Mutating a minibinder against NifB

The target is the nitrogenase iron sulfur center biosynthesis protein NifB, from Cyanophyceae.

Target sequence: MTVTQSTSPSPKTLPEPTARVAVASQERGLVDTHFGHASQFHIYDVTRSHAEFIEVRDVAPYCHGPEDSPGDLSAILTTLQDCQAIMISRIGVEPEDRLREAGIEPVQVYDTIETALFHFYDRYRQPLT

Starting binder sequence: HHHHHFEEYYDEFLYLFDEMIRRGERGDPREAIRWFVREANRVIRENDIELDDELREMLISFVDLFDEWVERRRRRQ

Folding the sequences together gives this model.
């Protein structure tokens, strides 16, 4: 793939890559759920100008019961293995590290889903290629 | 400056919470929540408020309390 250097990049000049993002949401249109308590993730495909809801994926929550015993993080990682990022309102250090090691960027944010997705995509696109 | 802690703006966040209630009474509660979250984030940005865990939890608690209020109101009707 060759990037044209001296012209302004535009959607028509370069393919616009899609980023797949998992969102911990209580279906209020927000990123509003702690990673450990999430029993489902809402999957989106996002580009610079468009966010498309794909599906909901169910998981056993990472934190079980009142003692916050760790659940099966490996199962969650497998369920989300196609995602570039996961959006949550809170996350502990260990699952955050494990997600990064698996190539899934943890994004800690409390905002509307669409705003969070587009902010992530802008940052995702701008780093070194 | 790091002296912009959210306690200095507590009345502003309470005003936004109260306005979310009014918007939920006269309109769609889902839109009221979205308005509140956008406005709270705008206040945080515009005033250089330190976004720490305590502030995030307060905002989450406001939205959760609002949701409970909406649910209780709906059940009584």
């Amino acid at each position: 793939m060759t990037v044209t250097q001296s012209t302004s990049p535009s959607p028509k000049t370069l393919p616009e890559p899609t980023a797949r993002v998992a969102v911990a949401s209580q279906e209020r249109g927000l990123v509003d759920t702690h990673f450990g308590h999430a029993s489902q993730f809402h999957i989106y495909d996002v580009t610079r100008s468009h966010a498309e809801f794909i599906e909901v994926r169910d998981v056993a929550p990472y934190c079980h019961g009142p003692e916050d015993s760790p659940g099966d993080l490996s199962a969650i990682l497998t369920t989300l293995q196609d995602c570039q990022a996961i959006m949550i309102s809170r996350i502990g250090v260990e699952p955050e590290d494990r997600l990064r090691e698996a190539g899934i960027e943890p994004v800690q944010v409390y905002d509307t889903i669409e705003t969070a997705l587009f902010h992530f995509y802008d940052r995702y696109r701008q780093p070194l290629t | 400056h790091h002296h912009h802690h959210f306690e200095e703006y507590y009345d502003e966040f309470l005003y936004l919470f109260d306005e979310m209630i009014r918007r939920g009474e006269r309109g769609d509660p889902r839109e009221a929540i979205r308005w509140f979250v956008r406005e709270a984030n705008r206040v945080i940005r515009e005033n250089d408020i330190e976004l720490d865990d305590e502030l995030r939890e307060m905002l989450i608690s406001f939205v959760d309390l609002f949701d409970e209020w909406v649910e209780r109101r709906r059940r009584r009707q």

Every structure here, and every verdict on whether a mutation strengthens, weakens or maintains binding, is computed rather than measured.

1. What does R30D, in the binder's second helix, do to binding? Prediction: affinity rises sharply. R30 lay against target R28 and hydrogen-bonded to the backbone of target E27; D30 keeps only the R28 contact. Replacing a positive charge beside an arginine with a negative one plausibly relieves repulsion. Other contacts shift too: binder R34 leaves target T112 and bonds to the R28 backbone, binder R45 pairs with target D111, and binder D64 loses its salt bridge to R28. This mutant becomes the current lead.

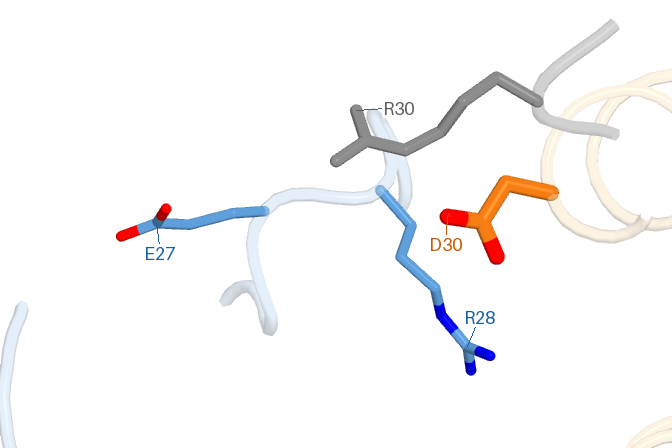
R30D beside target E27 and R28, with the old side chain gray, the new one orange and target residues blue. These views use one predicted model apiece and draw its polar contacts as dashes; the discussion ignores those that don't recur across predictions.

2. How does the current lead respond to R34L/R38A/N41Y/D67N? Prediction: it binds far worse. Binder R34 and N41 supplied hydrogen bonds to the target's backbone, D67 formed a salt bridge with target R28, and R38 only grazed target T112. The mutant cannot be placed reliably, so the loss of these polar contacts is only a likely explanation.

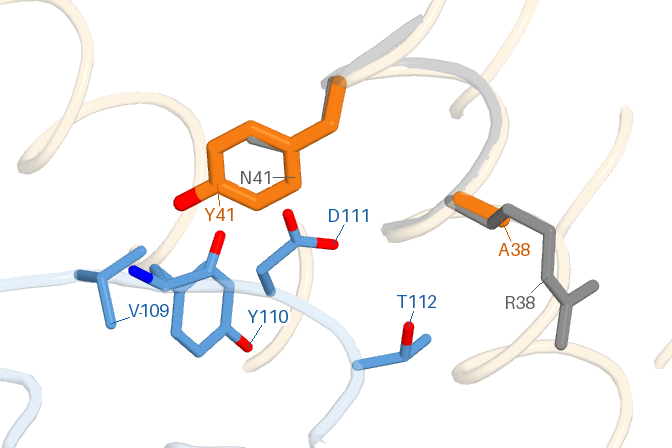
N41Y and R38A, overlaid on the earlier pose, with target V109, Y110, D111 and T112.

3. Does I60M, in the third helix, make a difference? Prediction: binding is essentially unchanged. Isoleucine touched target R90 and Y110, while methionine touches target S89 and Y110. Either hydrophobic side chain seems able to cover the tyrosine, and the current lead stays.

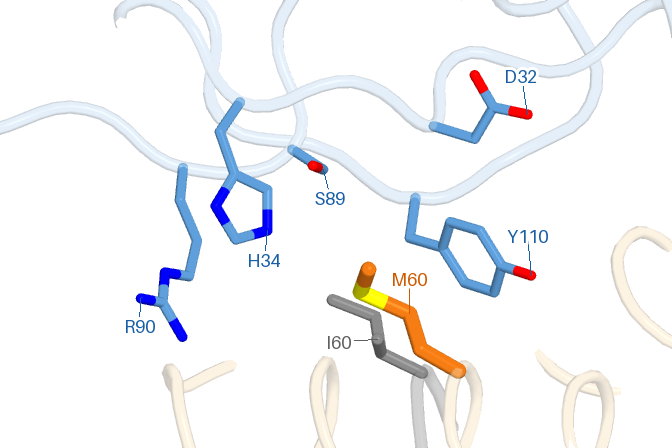
I60M among target D32, H34, S89, R90 and Y110.

4. What about I33D/V37N/I60Y/D67E? Prediction: the calculation strongly disfavors it. Binder V37 nestled among target L30, Y110 and D111, and I33 brushed target R28 and L30. Polar replacements may suit this partly hydrophobic patch poorly, but no dependable complex emerges, and the bulkier residues at binder positions 60 and 67 could also contribute.

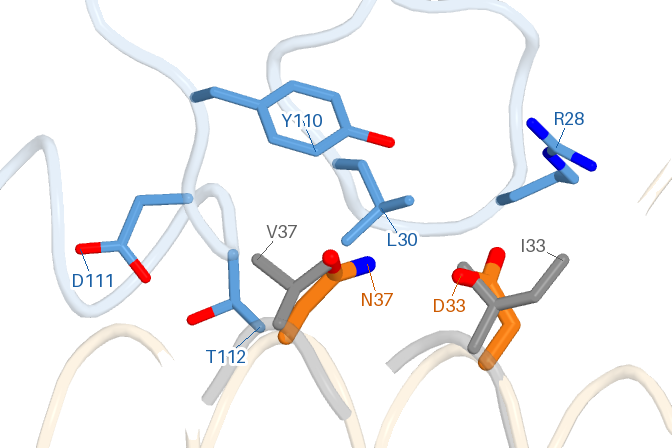
V37N and I33D, overlaid on the earlier pose, with target R28, L30, Y110, D111 and T112.

5. What happens with D67N alone? Prediction: affinity falls steeply. Asparagine is close to aspartate in size but uncharged, and the salt bridge from the third helix to target R28 dwindles to a glancing contact. Binder D30 picks up a salt bridge to that arginine, apparently without compensating. The location of the negative charge seems to matter.

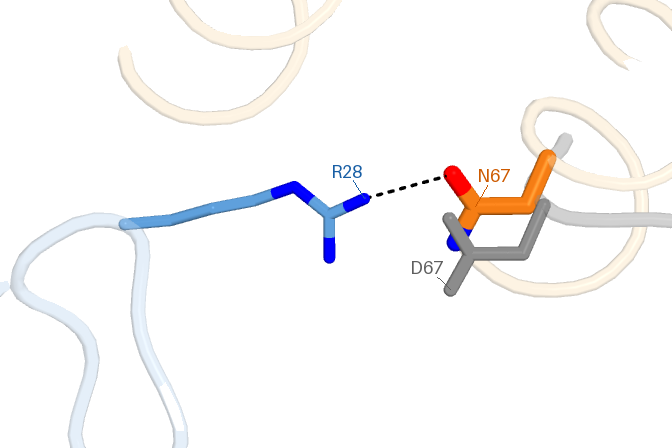
D67N beside target R28.

6. How does S61G, also in the third helix, fare? Prediction: the mutation is harmless, though it brings no gain and is not kept. Neither residue has a lasting contact with the target. Glycine often destabilizes helices, but no such cost shows here.

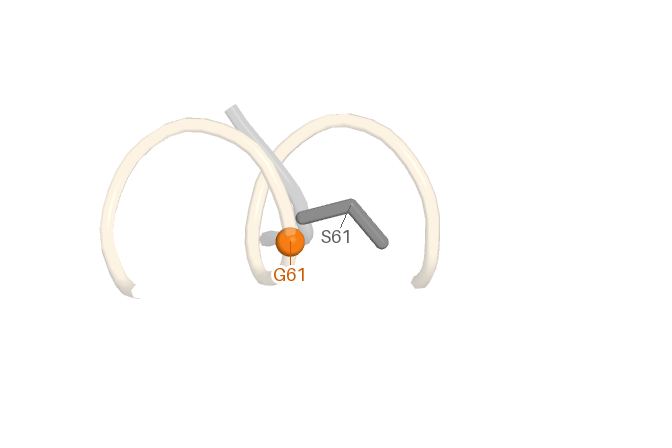
S61G, with no target residue near enough to draw.

7. Where does R38K/D67N leave binding? Prediction: it is greatly diminished. The mutant has no trustworthy placement on the target. R38K preserves the charge of a residue that scarcely reached target T112, whereas D67N removes the charge facing target R28. D67N was damaging alone, so it could account for the result without any effect from lysine.

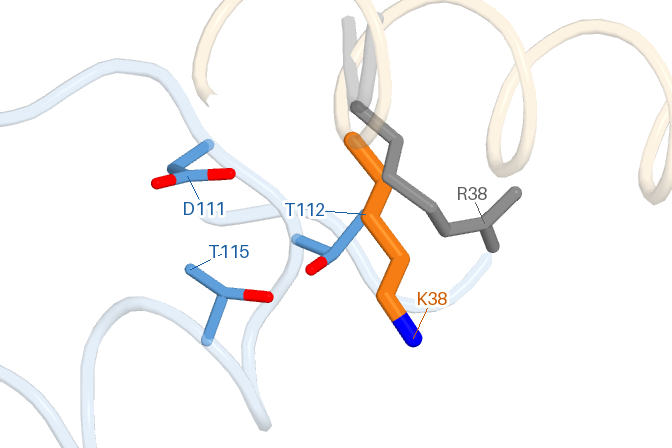
R38K near target D111, T112 and T115.

8. What follows from D52S/L55Y/E57D/I60M, in the third helix and the loop before it? Prediction: the mutant binds better. The shorter D57 retains the salt bridge to target R90, M60 rests on target Y110, and binder positions 52 and 55 have no steady contact before or after. Elsewhere, binder R34 reaches target T112 and binder R56 reaches target V109. I60M alone was neutral, and no single mutation can be credited. All four enter the current lead.

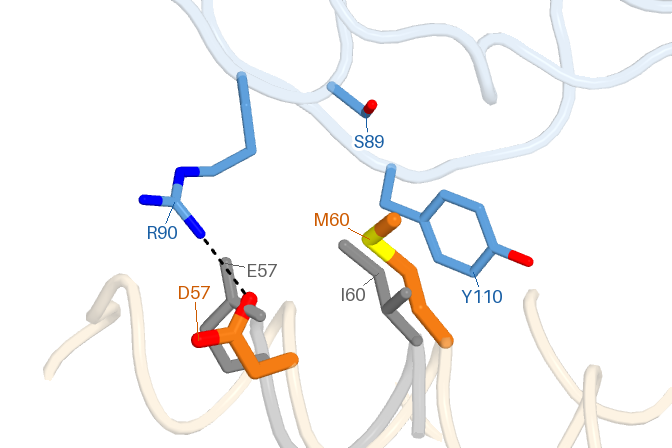
I60M and E57D with target S89, R90 and Y110.

9. Does E12D/R45E shift the balance? Prediction: affinity holds about level. Binder position 12, in the first helix, makes no stable contact with either side chain. R45, in the second helix, leaned on target H119, which glutamate only skims. That contact appears dispensable, even with the charge reversed. Neither mutation is carried forward.

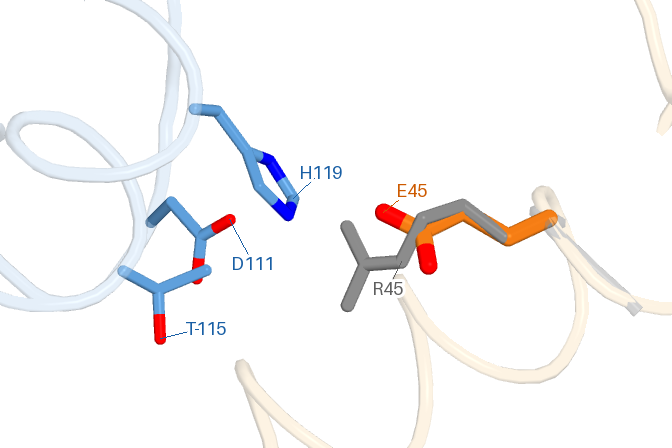
R45E near target D111, T115 and H119.

10. And N41D, in the second helix? Prediction: it is very harmful to binding. Binder N41 hydrogen-bonded to the backbone of target Y110 and to target D111. Aspartate lacks the amide's hydrogen-bond donor and sets a negative charge next to D111. Lost bonds and added repulsion probably act together, although the side chain's shape hardly changes.

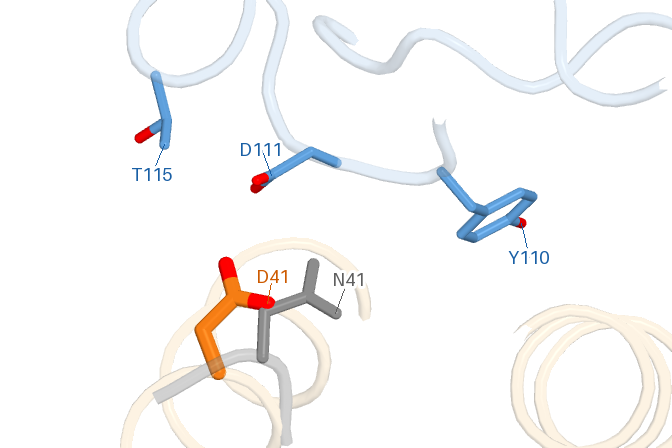
N41D with target Y110, D111 and T115.

11. What is the effect of L65A, in the third helix? Prediction: binding is preserved. Neither leucine nor alanine engages the target consistently. A hydrogen bond appears between binder D53 and target Q108, but it brings no clear advantage, and the current lead keeps L65.

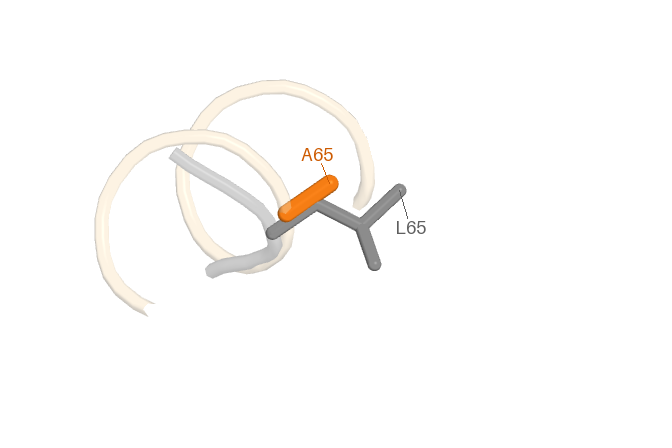
L65A, with no target residue within drawing range.

12. How does V37N/N41A/R56H/M60T compare with the current lead? Prediction: affinity falls a long way. All four original residues contacted target Y110, with R56 also lying along target Q108 and V109. Alanine cannot make the side-chain hydrogen bonds of N41, and the other replacements may weaken packing around the tyrosine. Without a credible model of the complex, this remains an inference.

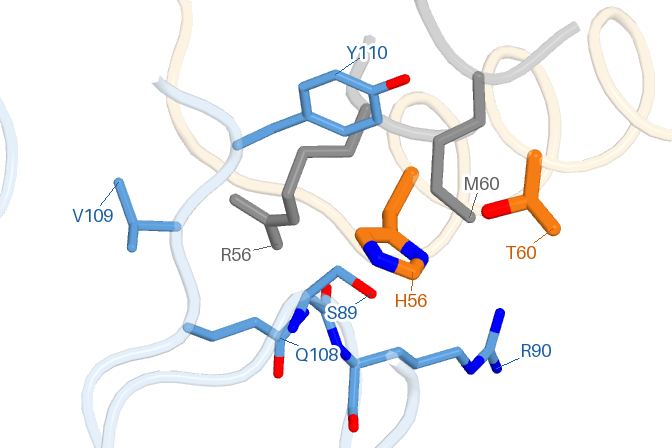
R56H and M60T with target S89, R90, Q108, V109 and Y110.

13. Does removing a loop charge with D48N matter? Prediction: the calculation is indifferent to it. Binder position 48 has no regular partner on the target as either acid or amide, in contrast to position 67, where the same exchange broke a salt bridge. The current lead is unchanged.

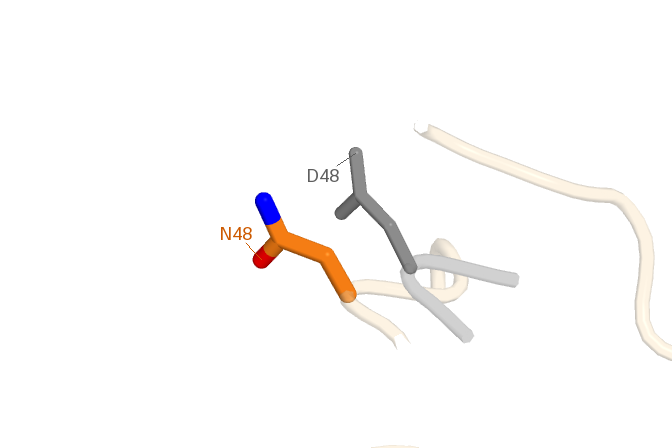
D48N, with no target residue close enough to show.

14. What comes of E50P/L51D, in the same loop? Prediction: the pair boosts binding. Neither original residue held a contact with the target; afterward P50 still has none, and D51 just brushes target Q108 and V109. These contacts do not explain the gain. Proline might restrict the loop usefully, but neither mutation is tested alone. Both join the current lead.

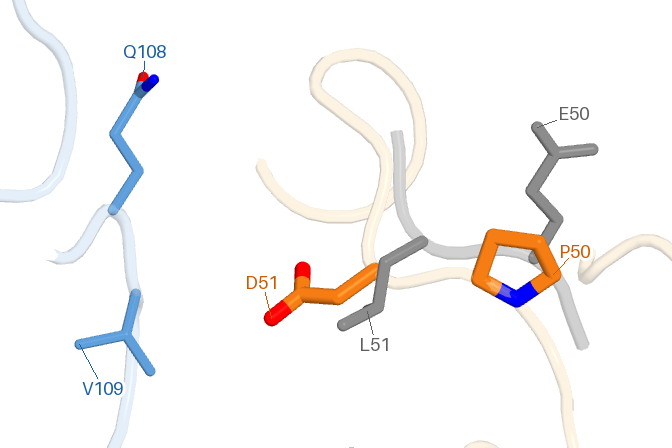
L51D and E50P near target Q108 and V109.

15. Which way does N41D/L59A move affinity? Prediction: down, by a wide margin. No reliable bound arrangement is found. N41D again removes the amide that bonded to target Y110 and D111, which may be explanation enough. L59A shortens a third-helix side chain that touched Y110, but its own cost cannot be separated.

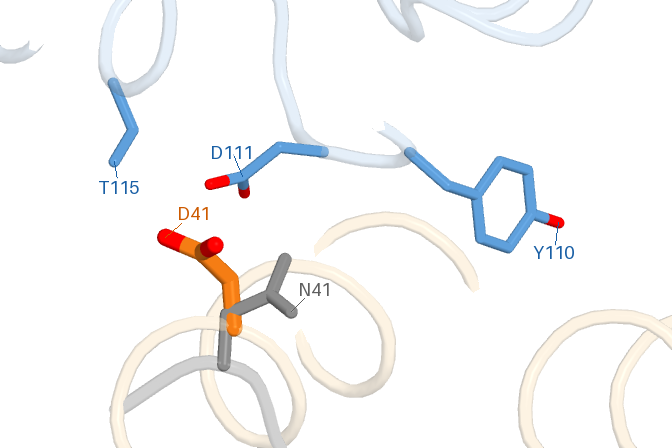
N41D, overlaid on the earlier pose, with target Y110, D111 and T115.

16. What should we expect of R34S/V63I? Prediction: the mutant binds much worse. Binder R34 bonded to the backbone of target R28 and stretched across target L30 and T112; serine manages only a faint touch on T112. I63 meets target Y110 as valine did. The contacts therefore point to the lost arginine, though the two mutations are not tested separately.

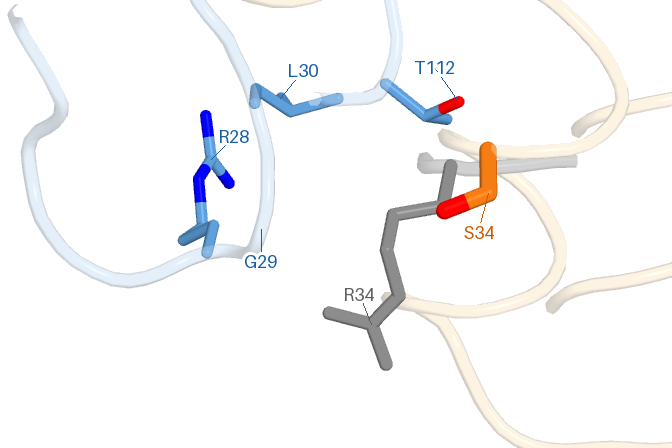
R34S with target R28, G29, L30 and T112.

17. How is L59I/D67S received? Prediction: it is disfavored by the calculation. Isoleucine maintains leucine's contact with target Y110, while serine gives up the salt bridge and hardly reaches target R28. A new hydrogen bond from binder R45 to target H119 does not make up the difference. As with D67N, the missing charge is the likelier cause.

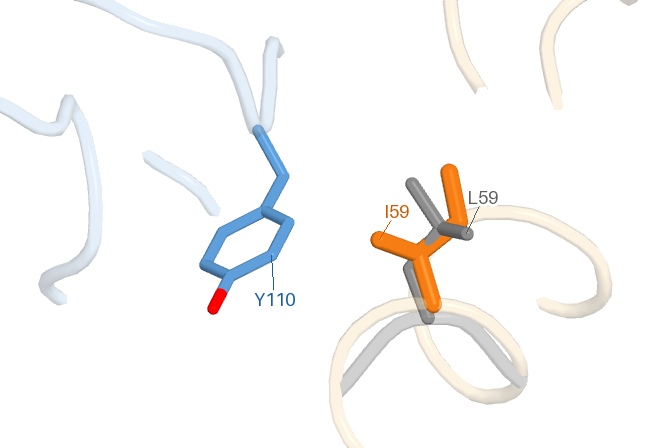
L59I against target Y110.

18. What does D57Y/V63W do in the third helix? Prediction: it diminishes binding severely. Tyrosine cannot reproduce the salt bridge from D57 to target R90, and tryptophan may be too large for the place V63 occupied against target Y110. The mutant's position on the target is uncertain, and either mutation or both could be responsible.

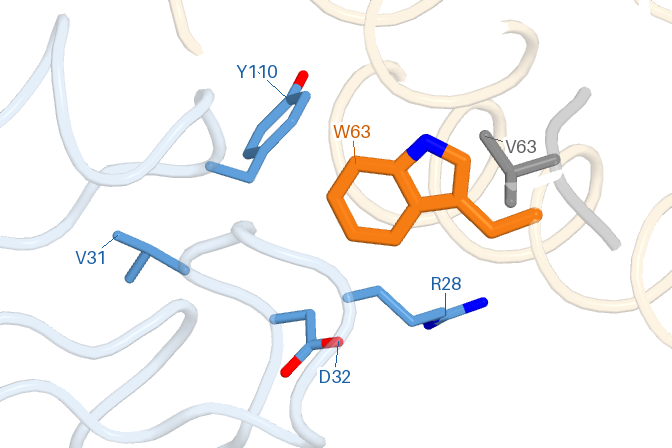
V63W, overlaid on the earlier pose, with target R28, V31, D32 and Y110.

The best design overall is mutant 14, which carries R30D/E50P/L51D/D52S/L55Y/E57D/I60M. It is predicted to bind far better than the starting binder, and its interface is modelled with confidence.

Final binder sequence: HHHHHFEEYYDEFLYLFDEMIRRGERGDPDEAIRWFVREANRVIRENDIPDSDEYRDMLMSFVDLFDEWVERRRRRQ

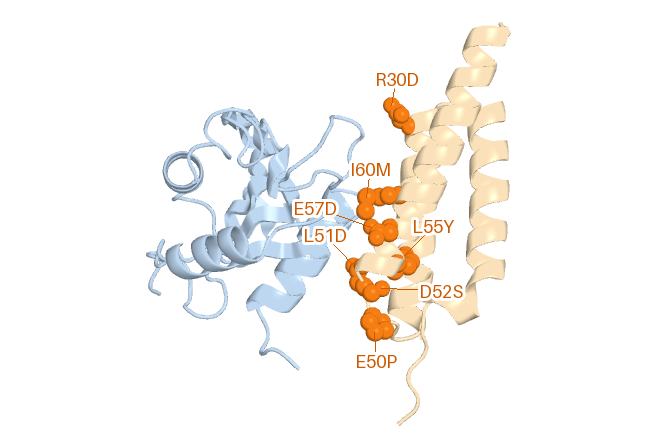
The whole final complex, with the target pale blue, the binder pale orange and side chains that differ from the start as orange spheres.

What, then, does this target want from a binder? The predictions favor an interface built from the second and third helices, with acidic side chains facing the target's arginines. Target R28 is best served by aspartates at binder positions 30 and 67, each supported by a single mutation. Target R90 pairs with binder D53 and D57, and either aspartate or glutamate makes that bridge from position 57.

The predictions also favor hydrogen-bond donors that reach the target's backbone: a long arginine at binder position 34 for target R28, and a neutral asparagine at 41 for target Y110, where it also bonds to target D111. Around Y110 they favor moderately sized hydrophobic side chains, namely binder V37, L59, V63 and methionine or isoleucine at 60, with R56 alongside. Much of the evidence for that cluster and for R34 comes from combined mutations, as does the support for P50, D51, S52 and Y55. Binder positions 12, 45, 48, 61 and 65 tolerate the replacements tried.

For predicted affinity, the clearest things to avoid are arginine at binder position 30, aspartate at 41 and loss of the charge at 67. With less certainty, the calculations also argue against a short side chain at 34, a polar one at 37, and bulky aromatics together at 57 and 63.